The target was a NUDIX domain-containing protein from Bacillales.

Target sequence: MFIVNTEAAIFRDGKYLIIKRGEKEAHAGGELSLVGGKVEIEGDSTDVLENTIIREVKEEVGLSIIGKPRYIQSTNFVTDNGFHVVNVIFLCEEVEGDAYAASADEVNGVYWLTPEEVYMHAKAPDYLKDSVERAEALRTER

Starting antibody Fv, numbered sequentially along each chain: VH: QITLKESGPTLVKPTQTLTLTCTFSGFSFSTSGLDISWIRQPPGKALEWLALIWSDDGKANNPSLKSRLTVTKDTSKNQVVLTMTNMDPVDTATYYCARGSYEIPFDYWGQGTLVTVSS VL: DIQMTQSPSSLSTSVGDRVTITCRASQGIEGDLAWYQQKPGKAPKLLIYEASTLQSGVASRFSGSGSGTDFTFTISSLQPEDVATYFCQQDLYYPLTFGQGTKLEIK

The two are predicted to dock like this:
Amino acid sequence: MFIVNTEAAIFRDGKYLIIKRGEKEAHAGGELSLVGGKVEIEGDSTDVLENTIIREVKEEVGLSIIGKPRYIQSTNFVTDNGFHVVNVIFLCEEVEGDAYAASADEVNGVYWLTPEEVYMHAKAPDYLKDSVERAEALRTER
Amino acid sequence: QITLKESGPTLVKPTQTLTLTCTFSGFSFSTSGLDISWIRQPPGKALEWLALIWSDDGKANNPSLKSRLTVTKDTSKNQVVLTMTNMDPVDTATYYCARGSYEIPFDYWGQGTLVTVSS
Amino acid sequence: DIQMTQSPSSLSTSVGDRVTITCRASQGIEGDLAWYQQKPGKAPKLLIYEASTLQSGVASRFSGSGSGTDFTFTISSLQPEDVATYFCQQDLYYPLTFGQGTKLEIK
């Protein structure tokens, strides 16, 4: 049985929105990540991943996603607690509002970082750097 | 009780390759969010971070040493290994391994091993 | 690379005195600064992380403050066992970098 998680690589004005995870997010405290959350039972039978991203982005950082998210990749991993997760990552280039830590329990910090700043960041796990690299490739494809 | 210990040669000739092993105990290196770093200190000088490896196999190195450094791990043996090529007398230093995490940097250190590079 | 500059490079003072050491980063590192104590022939010991959080088991006379580029380390009342070299270190961006150290002595 898999948990389905989804994340948004939000790009605006040359930068990606990156958050610092709060202690209640058990994966690893203090690391940087994309905004996202688990798919839950909602009664909606279509666009489940996209709807989850729209909801989680609004709840966590207060942004409204305007345009259609574009699929970047899916990955899978096993948590320290043994849960199997499928993570689906989308590129979001059209958003409205100003980002802030709207869910103080889940988000300890909000940052707009260039791709270069993410790649050099000591708090950015390799999978975050890979997600941004792939988002850049999709955003700039020819 | 968390411990780390460096082992390897204490005398190396110029141009040789140095291989150091960090053996640790008291924690599992399969726990996400942990790293083992290598840090050196020339006699009487500042500490210099060399490289690290995360428990998920993520790696980083000091670009000033370019491709001289390789870090690998063997979680079944509780070991992390540093390989440093083309040693020079300026590389004479005490070499430490240390554990860190995203939130708490180098909270446990090995005792260090002095490596002398001379003819 | 982010350079970390400590001041002073050495300090000699009396038991019971308040000791202040500063560390300046060449660019903003937010609060991602650590302080270490190193005694001769020993590995460094972590005292403070995230600028102001005291590591477990470290005496309360040690404290840290600051954010951005300017950081301060304080010993409220110097004890004989505090004779050591003290280093700051940033852990926000690779390569991780240390200050050059401040040698603390008792006169």

All structures and binding effects described here were inferred by computation, and none was measured.

The first mutant, light-chain E30F, gave reason to expect much weaker binding than the starting design. The glutamate, in CDR-L1, had only grazed target Y111. An aromatic neighbor might seem a natural partner for that tyrosine, but the mutant could not be placed reliably on the target, so no contacts were available to explain the drop. The starting design remained the baseline.

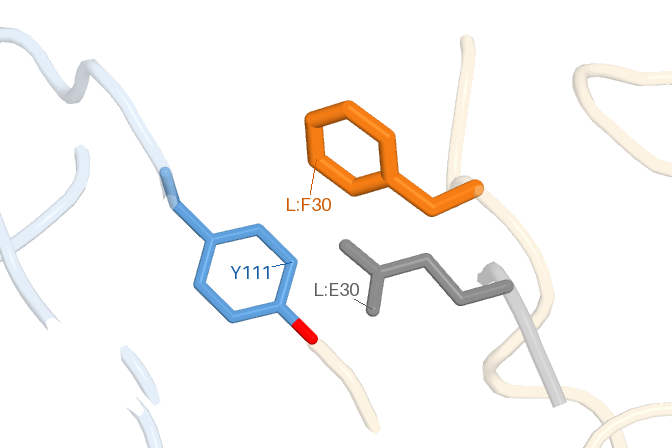
Light-chain E30F beside target Y111, with the old side chain in gray, the new one in orange and the target in blue. Each close-up shows one of several predicted models, with close polar atoms joined by dashes; some don't hold up in repeat predictions, and the text doesn't count them.

The light-chain L96F mutant was predicted to be a weaker binder than the baseline. In CDR-L3, the phenylalanine packed against target A122, which the leucine had scarcely reached, but light-chain D32 lost its salt bridge to target K123. The larger ring may have gained its contact by shifting the surrounding interface. The leucine was kept.

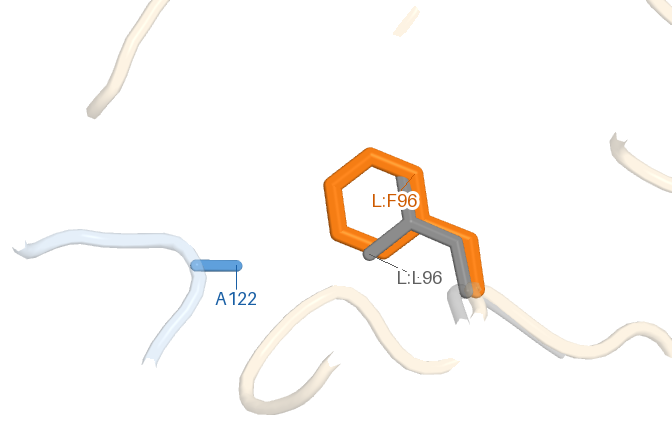
Light-chain L96F with target A122.

The predicted effect of heavy-chain Y102H was weaker binding. This CDR-H3 tyrosine had rested against target E31, K123 and P125, with its backbone hydrogen-bonded to K123. Histidine preserved the interactions with K123 but gave up the packing on E31 and P125, which suggested that its smaller, more polar ring could not cover the same surface. The mutation was dropped.

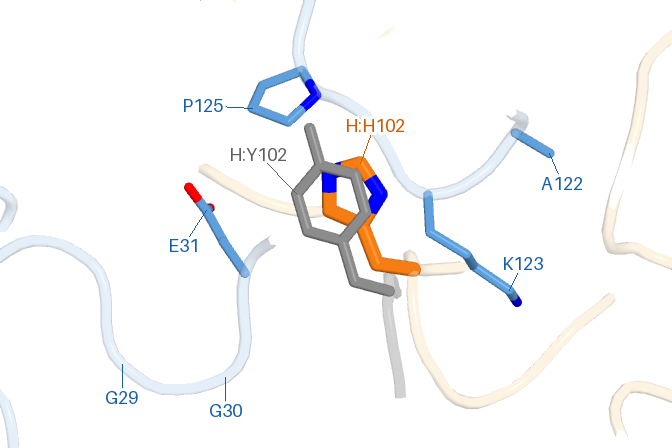
Heavy-chain Y102H among target residues including E31, K123 and P125.

Swapped into the baseline, heavy-chain Y102W severely impaired modelled binding. No dependable arrangement of the complex emerged, so the tyrosine's contacts with target E31, K123 and P125 had no counterpart to compare. The indole may have been too bulky or the wrong shape. Together with the histidine result, this pointed to a site suited to tyrosine in particular, and Y102 stayed.

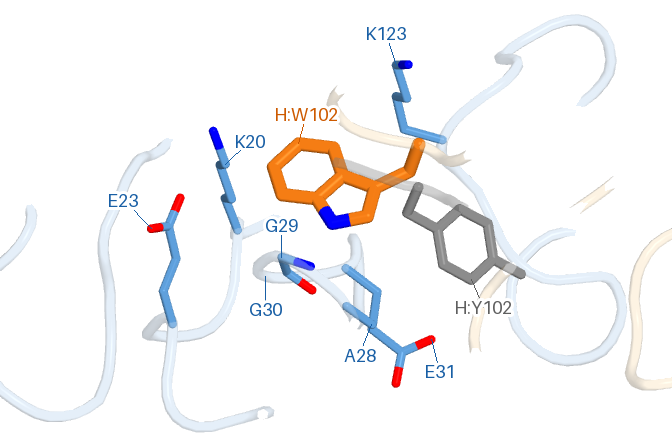
Heavy-chain Y102W with nearby target residues, including K20, E23, E31 and K123.

With heavy-chain S32N applied, predicted binding was roughly maintained. The CDR-H1 serine had formed a hydrogen bond to target D80, whereas asparagine only brushed target H27 and D80. That bond therefore seemed to contribute little, as can happen when water competes for the same polar groups. The baseline did not change.

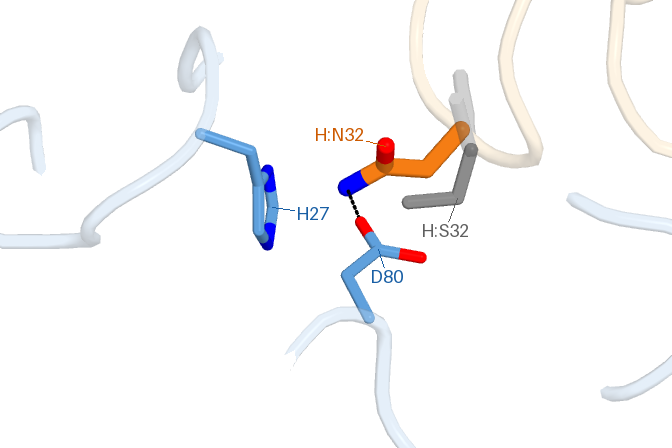
Heavy-chain S32N near target H27 and D80.

Heavy-chain G58E was expected to weaken binding. The glycine, in CDR-H2, had made only marginal contact with target D126. Glutamate packed against target P125 and D126 and hydrogen-bonded to the D126 backbone, but it also brought its negative charge close to that of the aspartate. Elsewhere, heavy-chain E103 gained a hydrogen bond to the backbone of target G30 and light-chain E30 settled against target Y111, while heavy-chain Y102 lost its packing on target P125 and light-chain D32 its salt bridge to target K123. Repulsion and rearrangement plausibly outweighed the added contacts, and the glycine was retained.

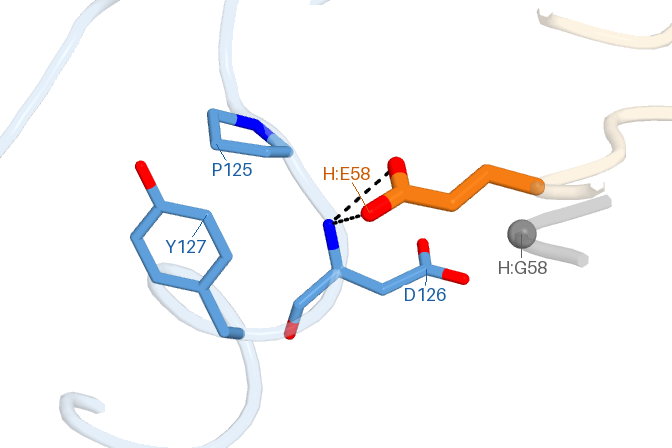
Heavy-chain G58E alongside target P125, D126 and Y127.

The light-chain D91Q mutant was computed to bind about as well as the baseline. The CDR-L3 aspartate had engaged target K123 through a salt bridge and a hydrogen bond from its own backbone. Neutral glutamine only skimmed target A122 and K123, while light-chain Y94 picked up packing against target H121. Either that packing compensated or the charge pair was worth less than it looked. The mutation was not carried forward.

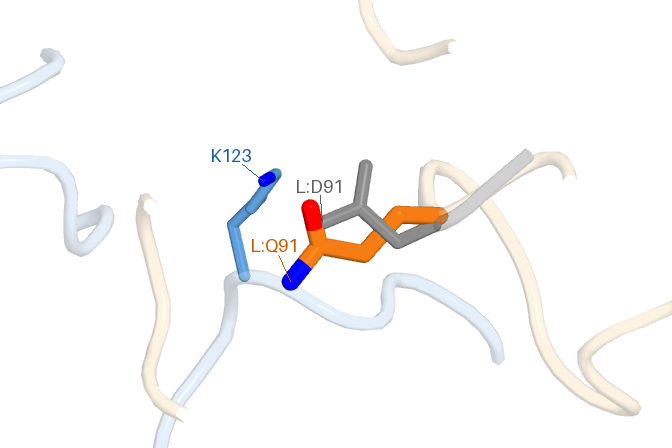
Light-chain D91Q next to target K123.

The expected consequence of light-chain Y94L was a loss of binding strength. Like the tyrosine, leucine at this CDR-L3 position made a main-chain hydrogen bond with the backbone of target M120 and packed against target A122, so the local contacts did not explain the result. However, heavy-chain Y102 no longer packed on target P125, and the backbone of light-chain D91 lost its hydrogen bond to target K123. The tyrosine may have helped position those neighbors, and it was kept.

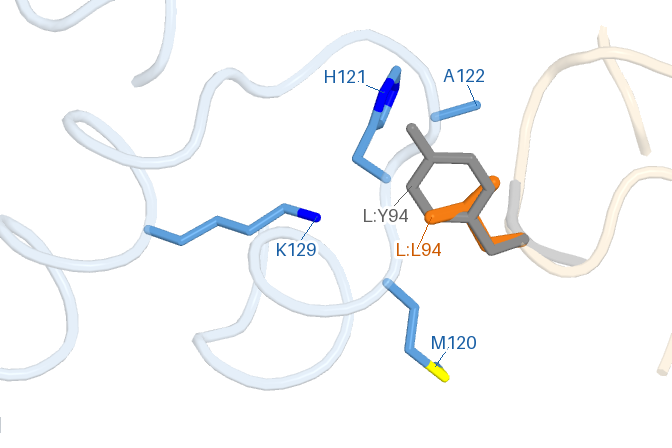
Light-chain Y94L with target M120, H121, A122 and K129.

Introducing light-chain Y93F boosted predicted binding. The CDR-L3 tyrosine had lain against target M120 and H121, and phenylalanine kept that packing while extending it to target E117, a helical residue like M120. Removing the hydroxyl probably let the ring sit more snugly without having to bury a polar group. Light-chain D32 lost its salt bridge to target K123 here too, so that loss alone was an unlikely explanation for the earlier setbacks. This mutant became the baseline.

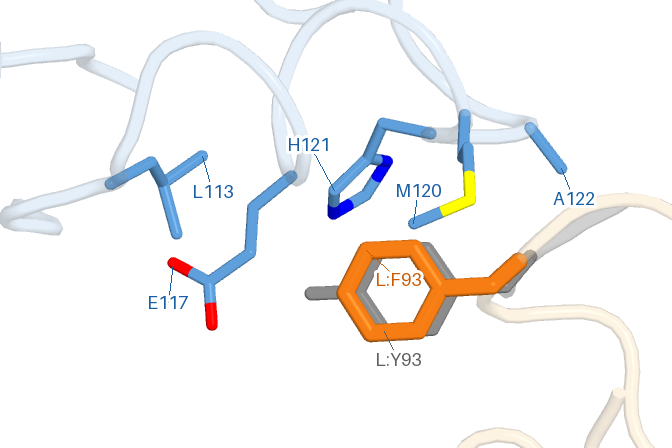
Light-chain Y93F among target residues including E117, M120 and H121.

With heavy-chain E103Y in place, modelled binding was greatly reduced. The CDR-H3 glutamate had sat close to the like charge of target E23, and tyrosine removed that apparent conflict while packing against target G29. These contacts did not account for the decline, although a rigid, bulky ring may have been hard to accommodate beside this target loop. The mutation was discarded.

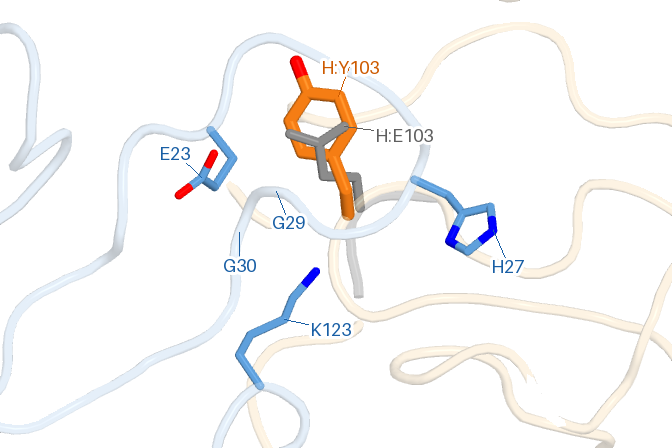
Heavy-chain E103Y near target E23, H27, G29, G30 and K123.

There was reason to expect stronger binding from heavy-chain S32H. In the current baseline, the serine made only glancing contact with target H27. Histidine packed against and hydrogen-bonded to target E31, a strand residue that neither serine nor asparagine had engaged. Heavy-chain L34 and S101 also came to rest on target H27, and the backbones of heavy-chain E103 and target G29 formed a hydrogen bond, although light-chain D91 lost its backbone bond to target K123. A ring able to donate a hydrogen bond seemed well matched to the target glutamate. S32H joined Y93F in the baseline.

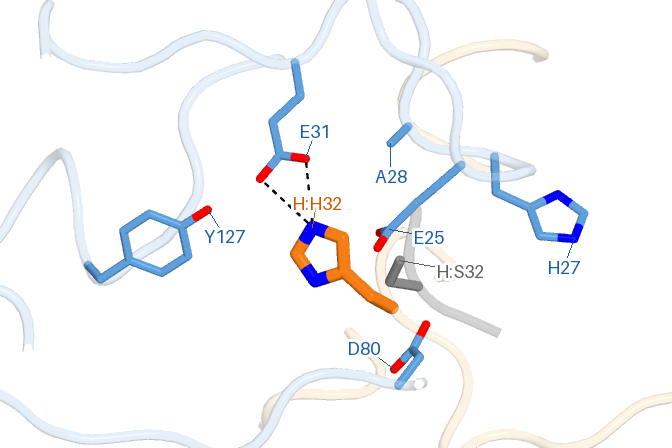
Heavy-chain S32H with surrounding target residues, including H27, E31, D80 and Y127.

The light-chain L92Y mutant was predicted to bind more strongly than that baseline. Leucine, in CDR-L3, had packed against target H121 and shared a backbone-to-backbone hydrogen bond with target A122. Tyrosine retained these and added a hydrogen bond from its backbone to H121. Light-chain D32 also gained a salt bridge to target K20 and packing on target K123, while heavy-chain S101 lost its packing on target H27. Since the new bond at position 92 did not involve the hydroxyl, the benefit may have come from better seating of the light-chain loops. The mutation was carried forward.

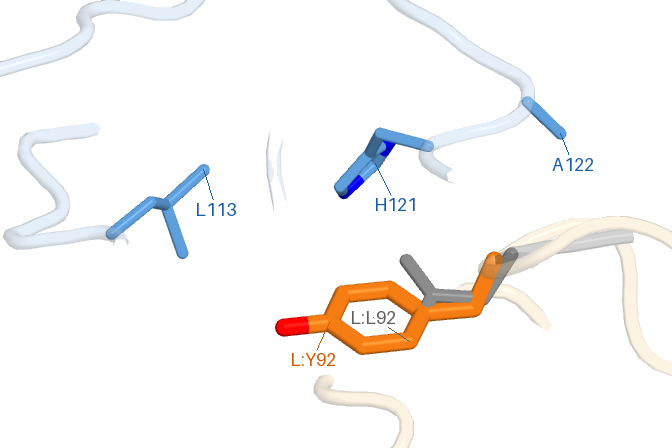
Light-chain L92Y beside target L113, H121 and A122.

The computed effect of light-chain F93L was to weaken binding. Leucine still lay against target M120 and H121 but lacked the phenylalanine's packing on target E117, and new packing between heavy-chain T31 and target H27 evidently did not compensate. Tyrosine had also lacked the E117 contact, which supported the idea that this contact set phenylalanine apart. F93 remained in the baseline.

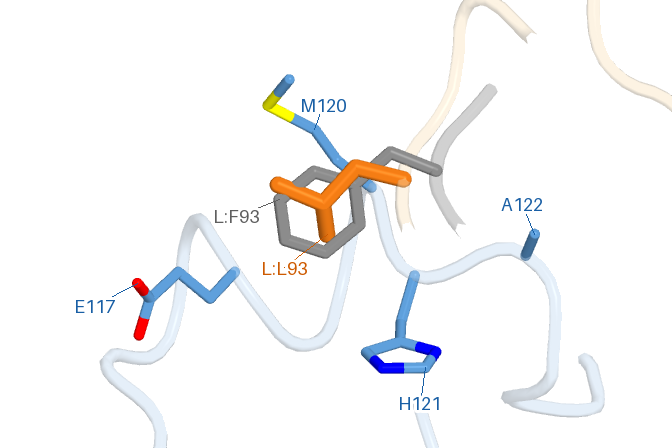
Light-chain F93L with target E117, M120, H121 and A122.

Placed in the baseline, heavy-chain E103R did not appreciably alter predicted binding. Arginine replaced the like-charge pairing with a salt bridge to target E23 and packed against both that residue and target G29. The cost of desolvating and ordering a long side chain may have cancelled the gain, while its flexibility perhaps let it fit where tyrosine had fared poorly. The glutamate stayed.

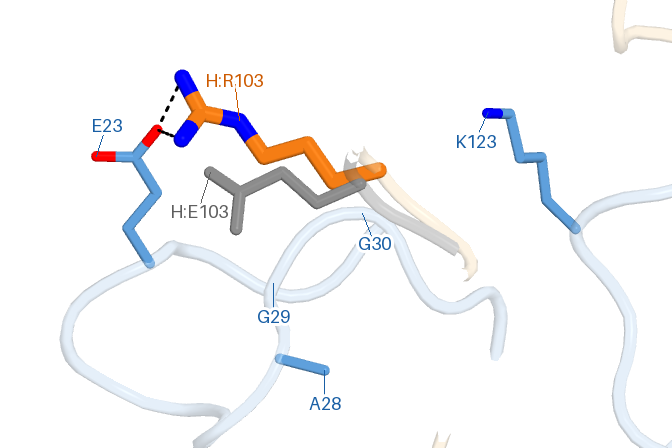
Heavy-chain E103R among target residues including E23 and G29.

With light-chain F93G applied, binding was expected to fall sharply. The ring's packing against target E117, M120 and H121 disappeared, leaving only faint contact with target M120 and A122. Glycine may also have loosened CDR-L3, where the residues on either side hydrogen-bonded to the target backbone. The larger penalty than with leucine was consistent with a need for substantial nonpolar surface here, and the phenylalanine was retained.

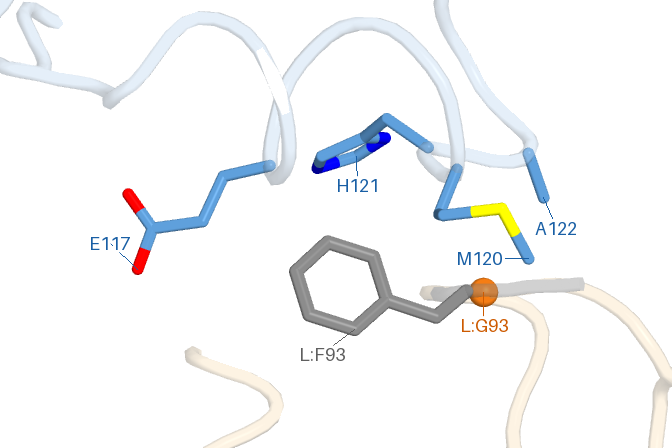
Light-chain F93G alongside target E117, M120, H121 and A122.

Heavy-chain D56N gave little reason to expect either stronger or weaker binding. The CDR-H2 aspartate had no persistent contact with the target, and asparagine only just reached target Y127. Heavy-chain H32 gained packing on Y127 and heavy-chain S101 on target H27, without a clear benefit. The charge at this peripheral position appeared unimportant, and the baseline was left as it stood.

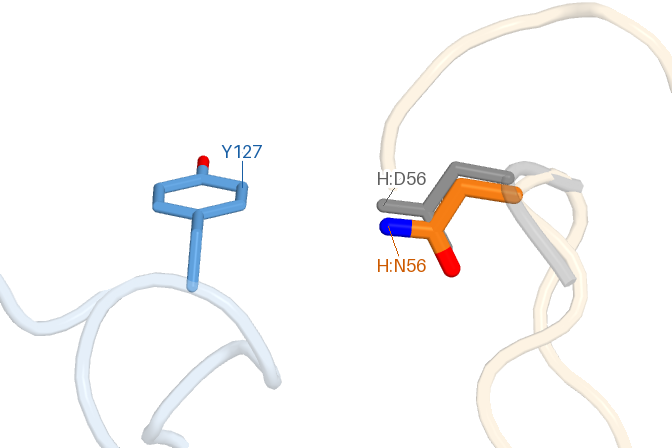
Heavy-chain D56N near target Y127.

The heavy-chain S30H mutant was essentially no different from the baseline in modelled binding. The CDR-H1 serine had lightly touched target D80, whereas histidine found no lasting partner, although heavy-chain S101 again packed against target H27. The position probably lay too near the edge of the interface for this exchange to matter, and the mutation was not adopted.

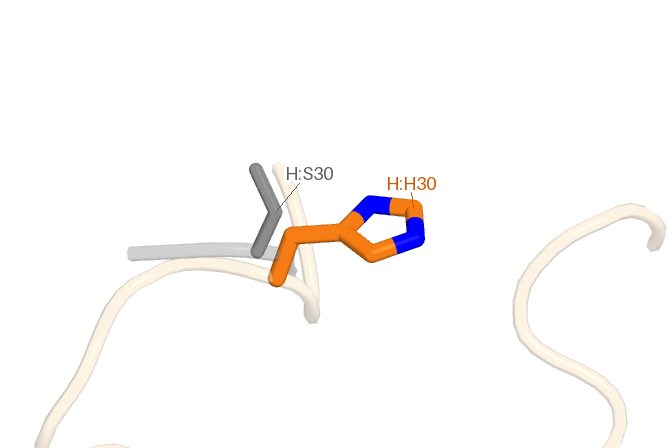
Heavy-chain S30H, with no target residue close enough to be drawn.

The best design overall combined heavy-chain S32H with light-chain L92Y and Y93F. It was predicted to bind far better than the starting antibody, and its interface was modelled with confidence.

Final sequence: VH: QITLKESGPTLVKPTQTLTLTCTFSGFSFSTHGLDISWIRQPPGKALEWLALIWSDDGKANNPSLKSRLTVTKDTSKNQVVLTMTNMDPVDTATYYCARGSYEIPFDYWGQGTLVTVSS VL: DIQMTQSPSSLSTSVGDRVTITCRASQGIEGDLAWYQQKPGKAPKLLIYEASTLQSGVASRFSGSGSGTDFTFTISSLQPEDVATYFCQQDYFYPLTFGQGTKLEIK

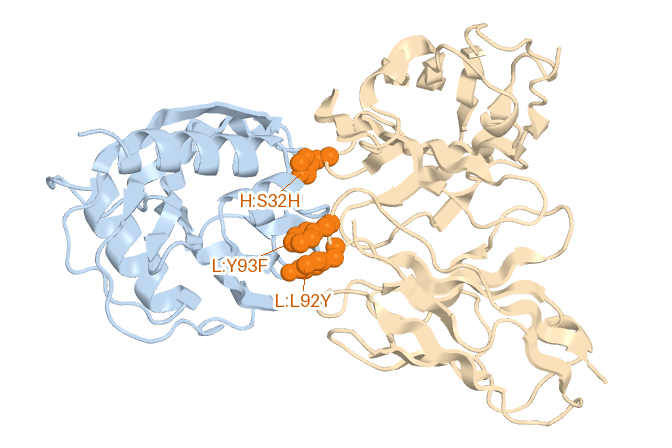
The final complex, with the target in pale blue, the antibody in pale orange and the side chains of heavy-chain H32 and light-chain Y92 and F93 as orange spheres.

Against this target, the predictions favored an aromatic stretch of CDR-L3 laid along target E117 and M120 through A122. Light-chain Y92 and Y94 supplied packing and backbone hydrogen bonds, and tyrosine was preferred to leucine at both positions. Between them, light-chain position 93 did best with phenylalanine, ahead of tyrosine and leucine and far ahead of glycine. On the heavy chain, the preferred residues were tyrosine at 102, spanning target E31, K123 and P125, and histidine at 32, which in the final complex hydrogen-bonded to target E31 through its side chain and to target D80 through its backbone.

Acidic light-chain residues complemented the target's lysines, with D32 and E50 pairing with target K20 and D91 with target K123. Individual salt bridges were nevertheless poor guides, since neither removing one at light-chain 91 nor adding one at heavy-chain 103 clearly moved predicted binding. The predictions argued against phenylalanine at light-chain 30 or 96, histidine or tryptophan at heavy-chain 102, tyrosine at heavy-chain 103, and glutamate at heavy-chain 58, close to target D126. They favored rings of the particular size and polarity that fitted around target E31 and the segment from E117 to P125.